The starting design was a 118-residue nanobody directed at a bacterial DUF2288 domain-containing protein.

Target sequence: MPTTQPLEDQDALERARINQETARLPWRELQRFFAQGRVIAVAPELDLVELALRCSRDEAQTIAADLEQGRLAPVSDDQARTWLETDAEVWAVVVKPWVLVQDRA

Starting nanobody: EVQLVESGGGLVQPGGSLTLSCAASGSISSIYRMAWYRQAPGKKRELVAGITAGGYIKYMDSVKGRFTISRDNAKNSVYLQMNSLRAEDTAVYYCAARTFLMMLPDYWGQGTLVTVSS

Structure prediction before any mutation:
């Protein structure tokens, strides 16, 4: 008889919500967040939705490892300029107060 | 910069209730998580309850079902409703804020004393 654990049910619901809120949008629309220092670049090898889930669950140890390894970092001025000049689109999701972005092509 | 001010501590009998308040000011839009920690004499400071900006809540096991953390965004305040208080809940309670995706809070209040005694 299948039995779903309450934590697993809550994670599945939150993952679905995050997936619905994840969008591909022009980088130019994120300039206000970038100016405030709230935009975090996510390495292409990471699953953006799963990362956002871990962030929403305050899984600080995992997040700290990704930061230390450079898989997460604030968007650099050079990267931001390149994205503006090319009118790039990025995958984005909000995990307050941050906007996580990923350049996957 | 974030400033945190606690209130609501006091003396209460076992089985009683208290509500702690923490008002945040300053650069509050950068706060990722607000939390309550406590420290009893001779013990390490421990996380009691936390609430993220997105509304995710965690409790330590020993307070689950007895304590409730909540947030009032209009007042930039976080509350800890403490019910069914026990002697082992006696501690200085600290409000804390974390503004980055890191393990430890970067801002602390001064603390408010809760004493549970007959």
């Amino acid at each position: 008889m299948p039995t779903t654990q309450p934590l697993e049910d809550q994670d599945a619901l939150e993952r679905a919500r995050i997936n619905q809120e994840t969008a591909r949008l022009p980088w130019r629309e994120l300039q206000r967040f970038f100016a405030q220092g709230r935009v975090i670049a996510v390495a292409p090898e990471l699953d953006l939705v799963e990362l956002a889930l871990r962030c929403s669950r305050d899984e600080a140890q995992t997040i700290a490892a990704d930061l230390e390894q450079g898989r997460l970092a604030p968007v650099s001025d050079d990267q931001a300029r390149t994205w503006l000049e090319t009118d790039a689109e990025v995958w984005a999701v909000v995990v307050k107060p941050w906007v996580l972005v990923q350049d996957r092509a | 910069e974030v400033q945190l001010v606690e209130s609501g501590g006091g003396l209460v009998q076992p089985g009683g209730s208290l509500t702690l308040s923490c008002a945040a000011s300053g650069s509050i839009s950068s706060i990722y998580r607000m939390a309550w920690y406590r420290q009893a004499p001779g013990k390490k400071r421990e996380l009691v309850a936390g609430i993220t900006a997105g509304g995710y809540i965690k409790y330590m096991d020993s307070v689950k079902g007895r304590f409730t953390i909540s947030r009032d965004n209009a007042k930039n305040s976080v509350y800890l409703q403490m019910n069914s208080l026990r002697a082992e809940d006696t501690a200085v309670y600290y409000c804390a804020a974390r503004t980055f995706l890191m393990m430890l809070p970067d801002y602390w209040g001064q603390g408010t004393l809760v004493t549970v005694s007959s």

All structures here were predicted, and the binding outcomes were computed from them rather than measured. Residues are numbered sequentially along each chain, not by an antibody scheme.

The nanobody met the target with all three binding loops. Binder R33 in CDR1 and R98 in CDR3 formed salt bridges with target D58, a loop residue, while binder Y32 and K58 hydrogen-bonded to the backbone there. Binder S29 hydrogen-bonded to target R38. In CDR2, A53 rested on target K96, and Y56 on target S56 and R57. In CDR3, F100 and L101 lay against target W98, L101 also reached target I63, and M103 covered target A60 and Q61.

With A53->D, the binder was predicted to hold the target less tightly. The alanine had rested against target K96, and an aspartate might seem a natural partner for that lysine, but the variant could not be placed reliably. The cost of stripping water from a carboxylate may have outweighed any attraction. The starting design remained the baseline.

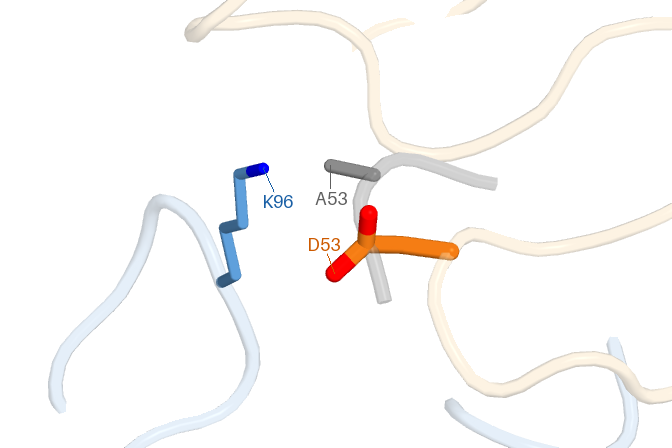
A53->D beside target K96, with the old side chain in gray, the new one in orange and target residues in blue. In every panel, a dashed line is a polar contact in that particular model; the text counts only contacts that most of the models share.

The outcome of G54->D + Y56->W + L101->R was a predicted loss of binding. Binder G54 had grazed target K96, Y56 had lain on target S56 and R57, and L101 on target I63 and W98. No dependable pose emerged. Putting a charge against hydrophobic residues was a plausible fault, though the trial did not separate the three mutations.

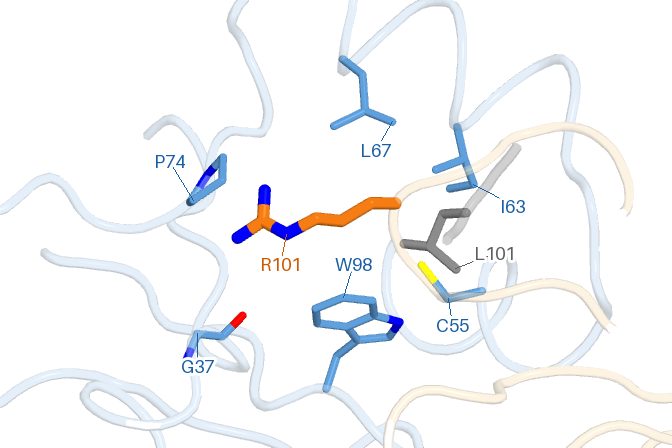
L101->R, laid onto the earlier pose, near target I63, L67, P74 and W98.

For R33->Q + T52->A + K58->H, the computed call was that binding was down. The mutations removed the charge that paired binder R33 with target D58, trimmed a threonine at the edge of the interface, and replaced the lysine that reached the backbone of target R57 and D58. The new contacts were uncertain, but together the changes probably thinned the polar network around that loop.

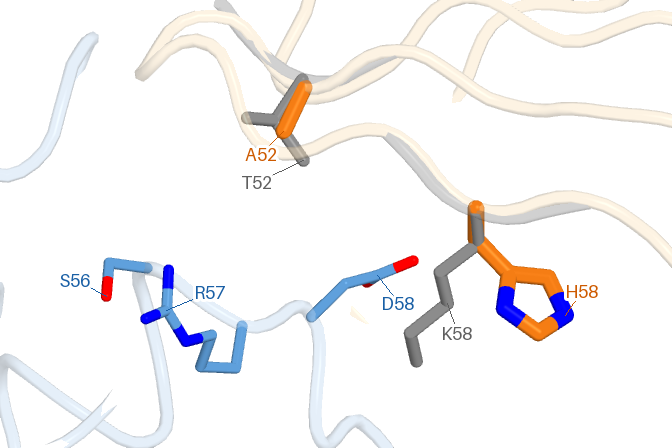
K58->H and T52->A, laid onto the earlier pose, with target S56, R57 and D58.

With R98->H in place, predicted binding was weaker than for the baseline. Binder R98 had supplied the other salt bridge to target D58, and the variant had no well-defined placement. Histidine is shorter and mostly uncharged at neutral pH, which likely made it a poor substitute.

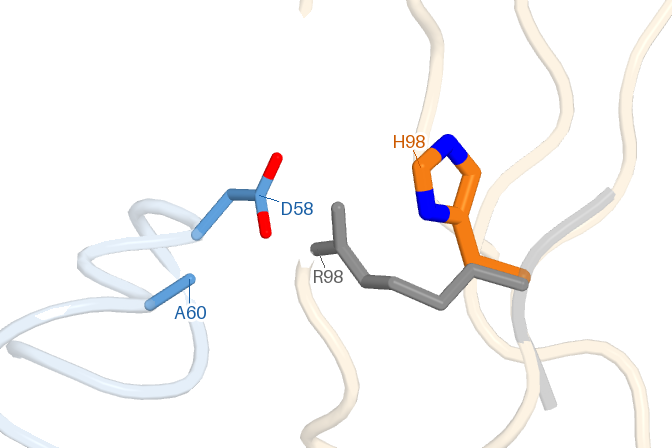
R98->H, laid onto the earlier pose, with target D58 and A60.

S30->R was flagged as tighter than the baseline in the prediction. The CDR1 serine had only brushed target R38 and P97, whereas the arginine lay against target W98, whose broad ring suits a long, positively charged side chain. CDR3 contacts shifted too: binder F100 gained target C55, and binder L101 traded target I63 for I40 and P74. This variant became the baseline.

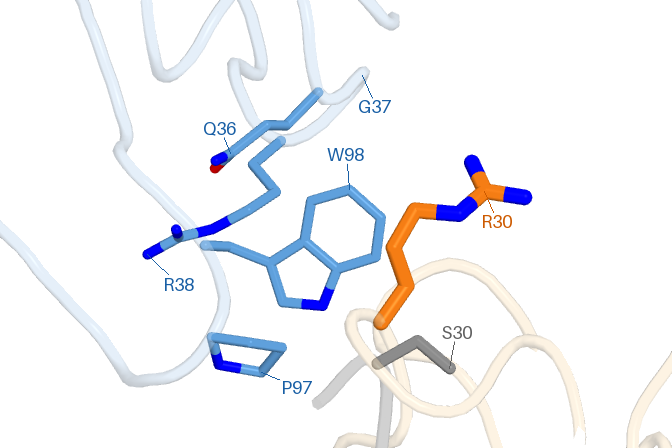
S30->R among target R38, P97 and W98.

When R98->L was made in this binder, predicted binding went down. Leucine could not keep the salt bridge to target D58 and found no lasting contact of its own. Binder L101 also lost its hold on target I40, L67 and P74, suggesting that the arginine helped position the rest of CDR3.

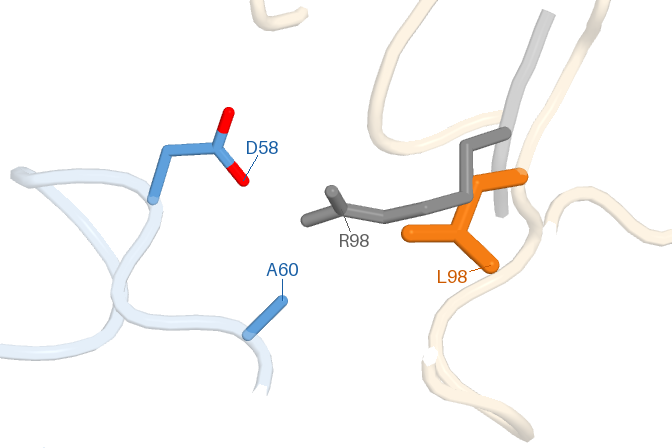
R98->L near target D58 and A60.

With Y32->T + Y56->F + F100->I, the binder was predicted to hold the target far less tightly. Binder Y32 had covered target D58 and P97 while bonding to the backbone, Y56 had touched target R57, and F100 had sat among target I40, C55, W98 and L100. The variant gave no trustworthy pose. Replacing two rings with smaller, branched side chains may have left gaps, but no single mutation could be blamed.

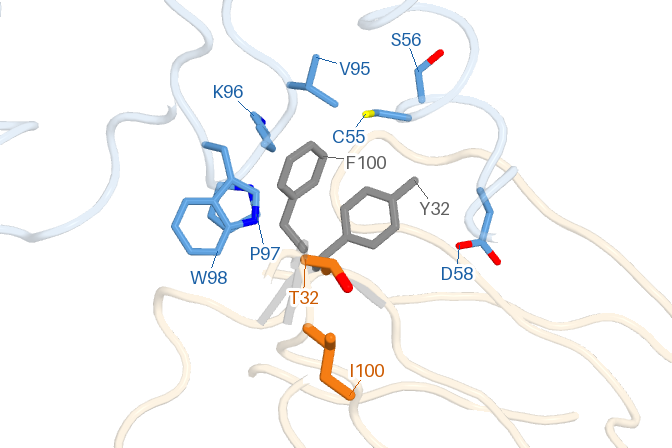
Y32->T and F100->I with target C55, D58, P97 and W98.

The outcome of Y32->F was a gain in predicted binding. The ring still lay on target D58 and P97, but the hydrogen bonds to the backbone of target C55 and D58 went with the hydroxyl. A buried hydroxyl must give up its bonds to water, and here its new bonds may not have repaid that cost. F32 joined R30 in the baseline.

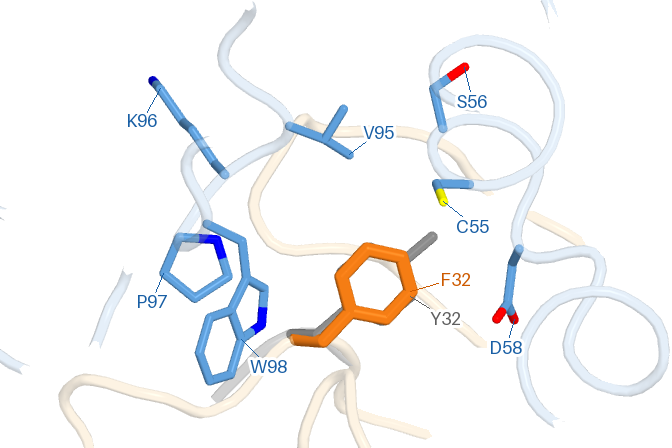
Y32->F with target C55, D58 and P97.

For R33->Y + G54->W + L101->Q, the computed call was that binding was sharply down. The set removed a salt bridge to target D58, put a large ring where glycine had skirted target K96, and made polar a side chain that had touched target I40, L67 and P74. Any of these could have hurt, and the modelled complex was too uncertain to say more.

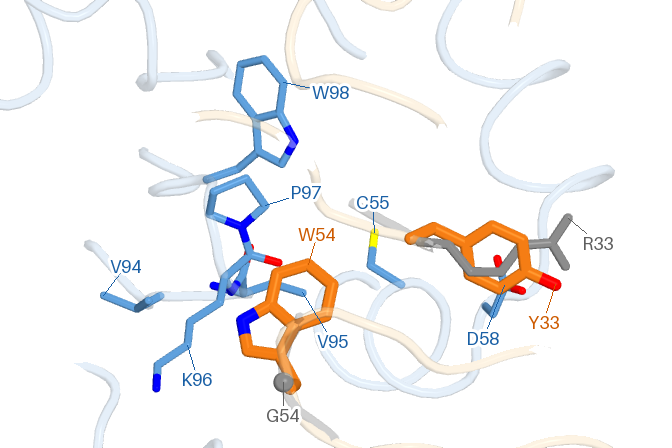
G54->W and R33->Y, laid onto the earlier pose, with target D58, K96 and P97.

With F100->M in place, predicted binding was stronger than for the baseline. Methionine kept the contacts with target I40, C55 and W98 and exchanged target L100 for V95. Binder R30 gained a backbone hydrogen bond to target W98, binder T99 settled against the same tryptophan, and binder M103 touched target Q61, although binder Y56 lost target S56. A flexible chain may have fitted this hydrophobic patch better than a rigid ring, letting its neighbors approach. M100 was carried forward.

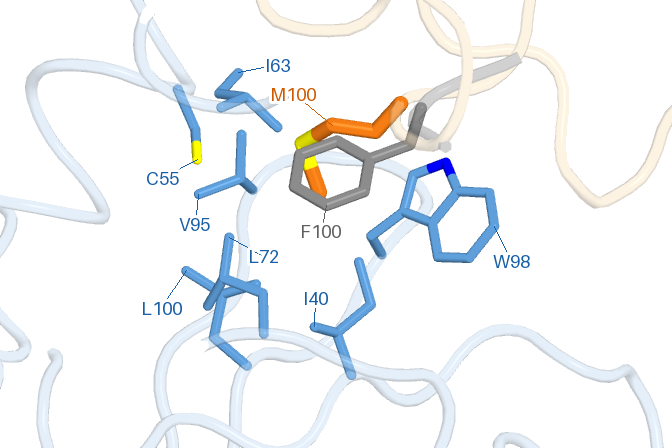
F100->M among target I40, C55, V95, W98 and L100.

M103->Y was flagged as looser than the baseline in the prediction. Methionine had spanned target A60, Q61 and A64, while tyrosine touched only the two alanines. The stiffer side chain perhaps followed this surface less closely.

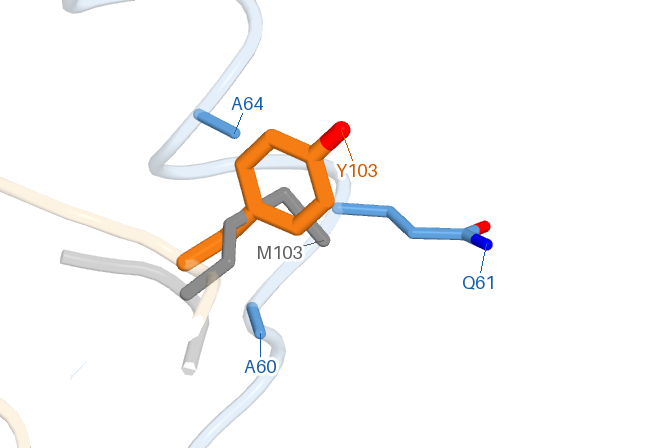
M103->Y against target A60, Q61 and A64.

When R98->K was made, predicted binding fell. Lysine preserved the salt bridge to target D58, yet binder R30 and T99 both lost their contacts with target W98. Charge alone therefore seemed insufficient, and arginine's longer reach and flat, multiply bonding tip may have held the loops in a better position.

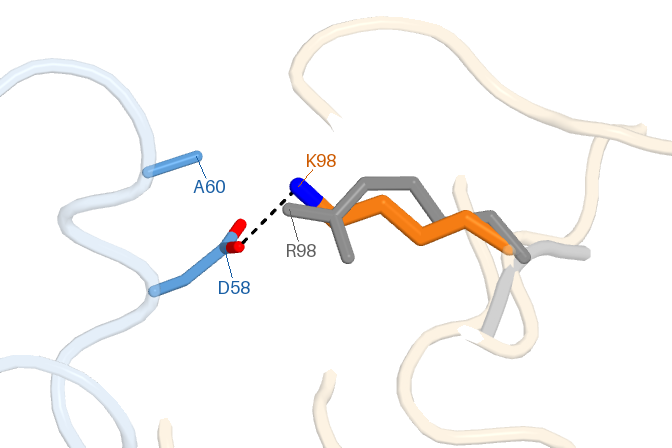
R98->K beside target D58 and A60.

With R33->Y, the binder was predicted to grip the target far less tightly. Tyrosine had no charge to replace the salt bridge to target D58, and no convincing pose was found. This mutation had earlier appeared in a set of three, and here it was enough by itself to cause a large predicted loss.

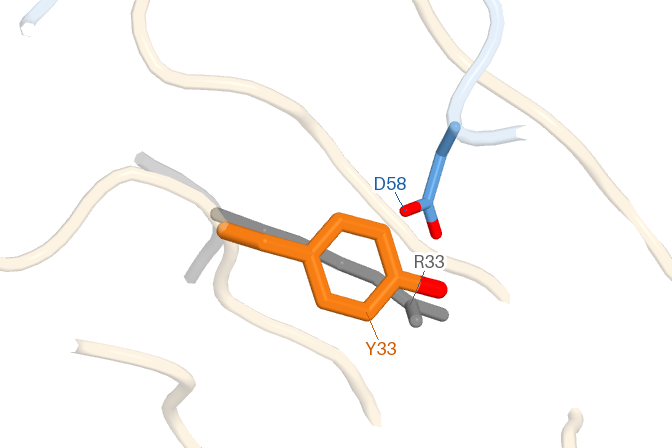
R33->Y beside target D58.

The outcome of Y56->R was a large loss of predicted binding. The binder's tyrosine had lain against target R57, a common pairing of an aromatic ring with arginine. The mutation would set two positive charges side by side, so repulsion was a reasonable explanation, although the variant's placement was unresolved.

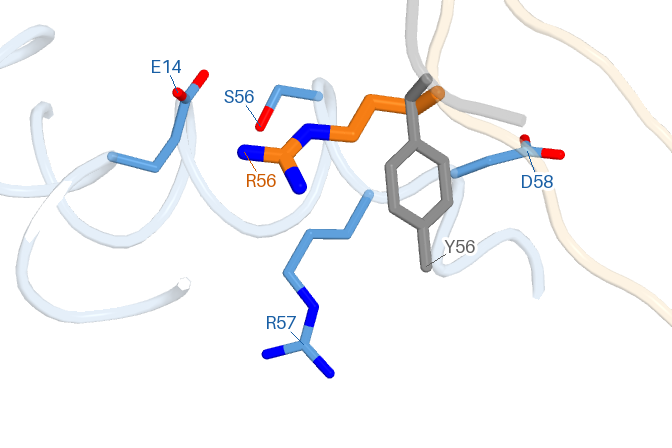
Y56->R with target E14, S56, R57 and D58.

For R33->N, the computed call was that binding was steeply down. Asparagine can donate hydrogen bonds, but it is short and neutral and could not recreate the salt bridge to target D58. No reliable complex resulted. With both a large ring and a small amide faring badly, the position appeared to need reach and positive charge.

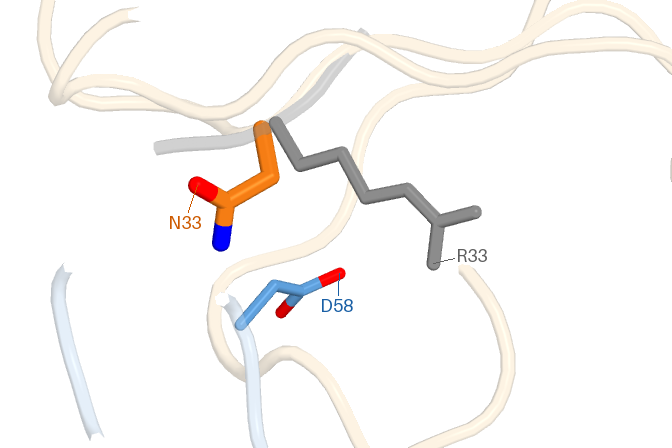
R33->N, laid onto the earlier pose, with target D58.

With F32->Y in place, predicted binding was weaker than for the baseline. The hydrogen bonds to the backbone of target C55 and D58 returned, and the ring still touched target D58, P97 and W98. The reversal agreed with the earlier comparison: extra hydrogen bonds did not make this interface better, and F32 stayed.

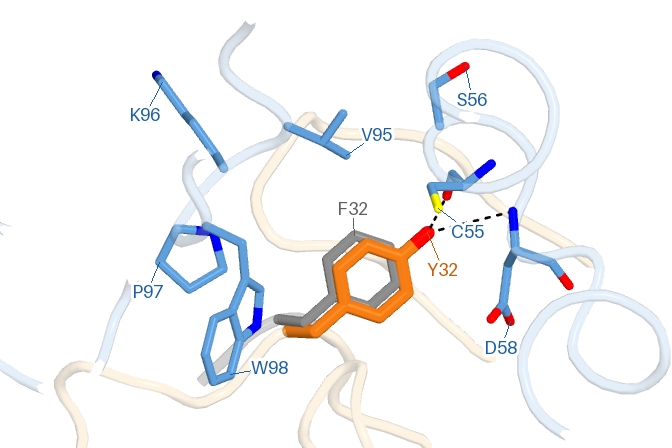
F32->Y with target C55, D58, P97 and W98.

L101->F + M102->G + M103->Y was flagged as tighter than the baseline in the prediction. Binder L101 had touched target I40, L67, P74 and W98, whereas F101 sat among target C55, I63, V95, W98 and L100. Binder M102 had made no consistent contact, and glycine only skimmed target A60 and L67. Binder Y103 gave up methionine's contacts with target A60, Q61 and A64 without forming stable new ones.

Nearby, binder T99 exchanged its packing against target W98 for a backbone hydrogen bond, binder R30 lost its own such bond, and binder M100 lost target C55. Glycine's flexibility may have let CDR3 rearrange and seat the new ring in the hydrophobic patch. The credit belonged to the set, which included a mutation that had hurt on its own, and all three entered the baseline.

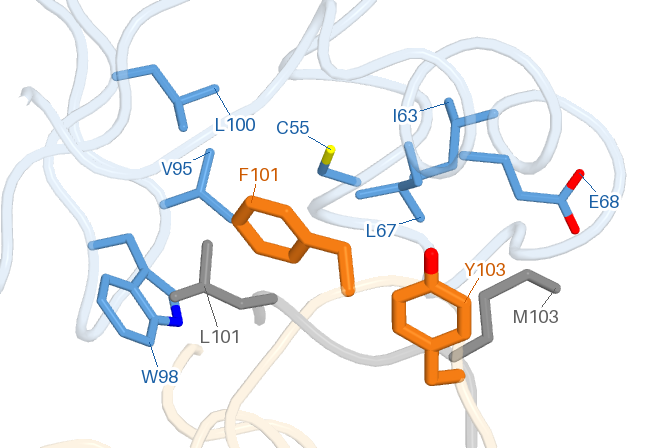
L101->F and M103->Y, with the old binder laid onto the new pose, near target C55, I63, V95, W98 and L100.

When G54->N was made, predicted binding went down. Glycine had scarcely met target K96, while asparagine lay against it and hydrogen-bonded to its backbone. These added contacts did not explain the loss, though the CDR2 turn may have depended on glycine's backbone freedom. G54 was retained.

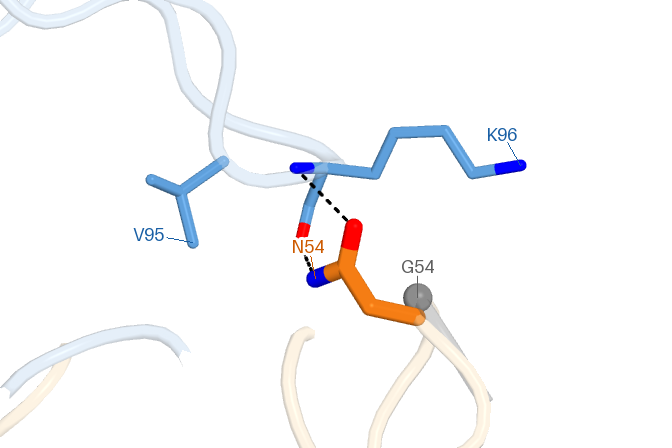
G54->N beside target V95 and K96.

The best design of the series carried S30->R + Y32->F + F100->M + L101->F + M102->G + M103->Y. Its interface was modelled with confidence, and its predicted binding was far better than that of the start.

Final nanobody: EVQLVESGGGLVQPGGSLTLSCAASGSISRIFRMAWYRQAPGKKRELVAGITAGGYIKYMDSVKGRFTISRDNAKNSVYLQMNSLRAEDTAVYYCAARTMFGYLPDYWGQGTLVTVSS

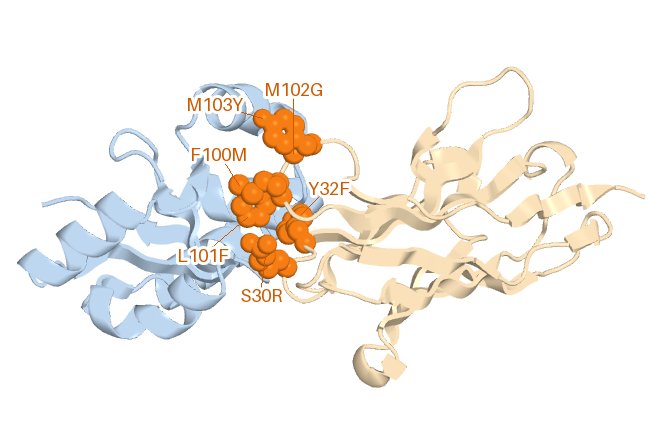
The whole final complex, with the target in pale blue, the binder in pale orange and the side chains that differ from the start as orange spheres.

The predictions favored a binder that served two neighboring parts of this target. Around target D58, they favored arginines at binder positions 33 and 98, each forming a salt bridge, and even lysine fell short at 98. Phenylalanine at binder position 32 suited target D58, P97 and W98 better than tyrosine did. Binder Y56 against target R57 and binder K58 on the adjacent backbone completed this region, though K58 was never changed alone.

Around target W98, the predictions favored close packing: a long arginine at binder position 30, a flexible methionine at 100 and, in the company of G102 and Y103, a phenylalanine at 101 reaching target C55, I63, V95 and L100. They preferred the small binder residues A53 and G54 beside target K96. They argued against neutralizing either bridging arginine, placing a positive charge opposite target R57, or adding a polar group merely because it could form another hydrogen bond.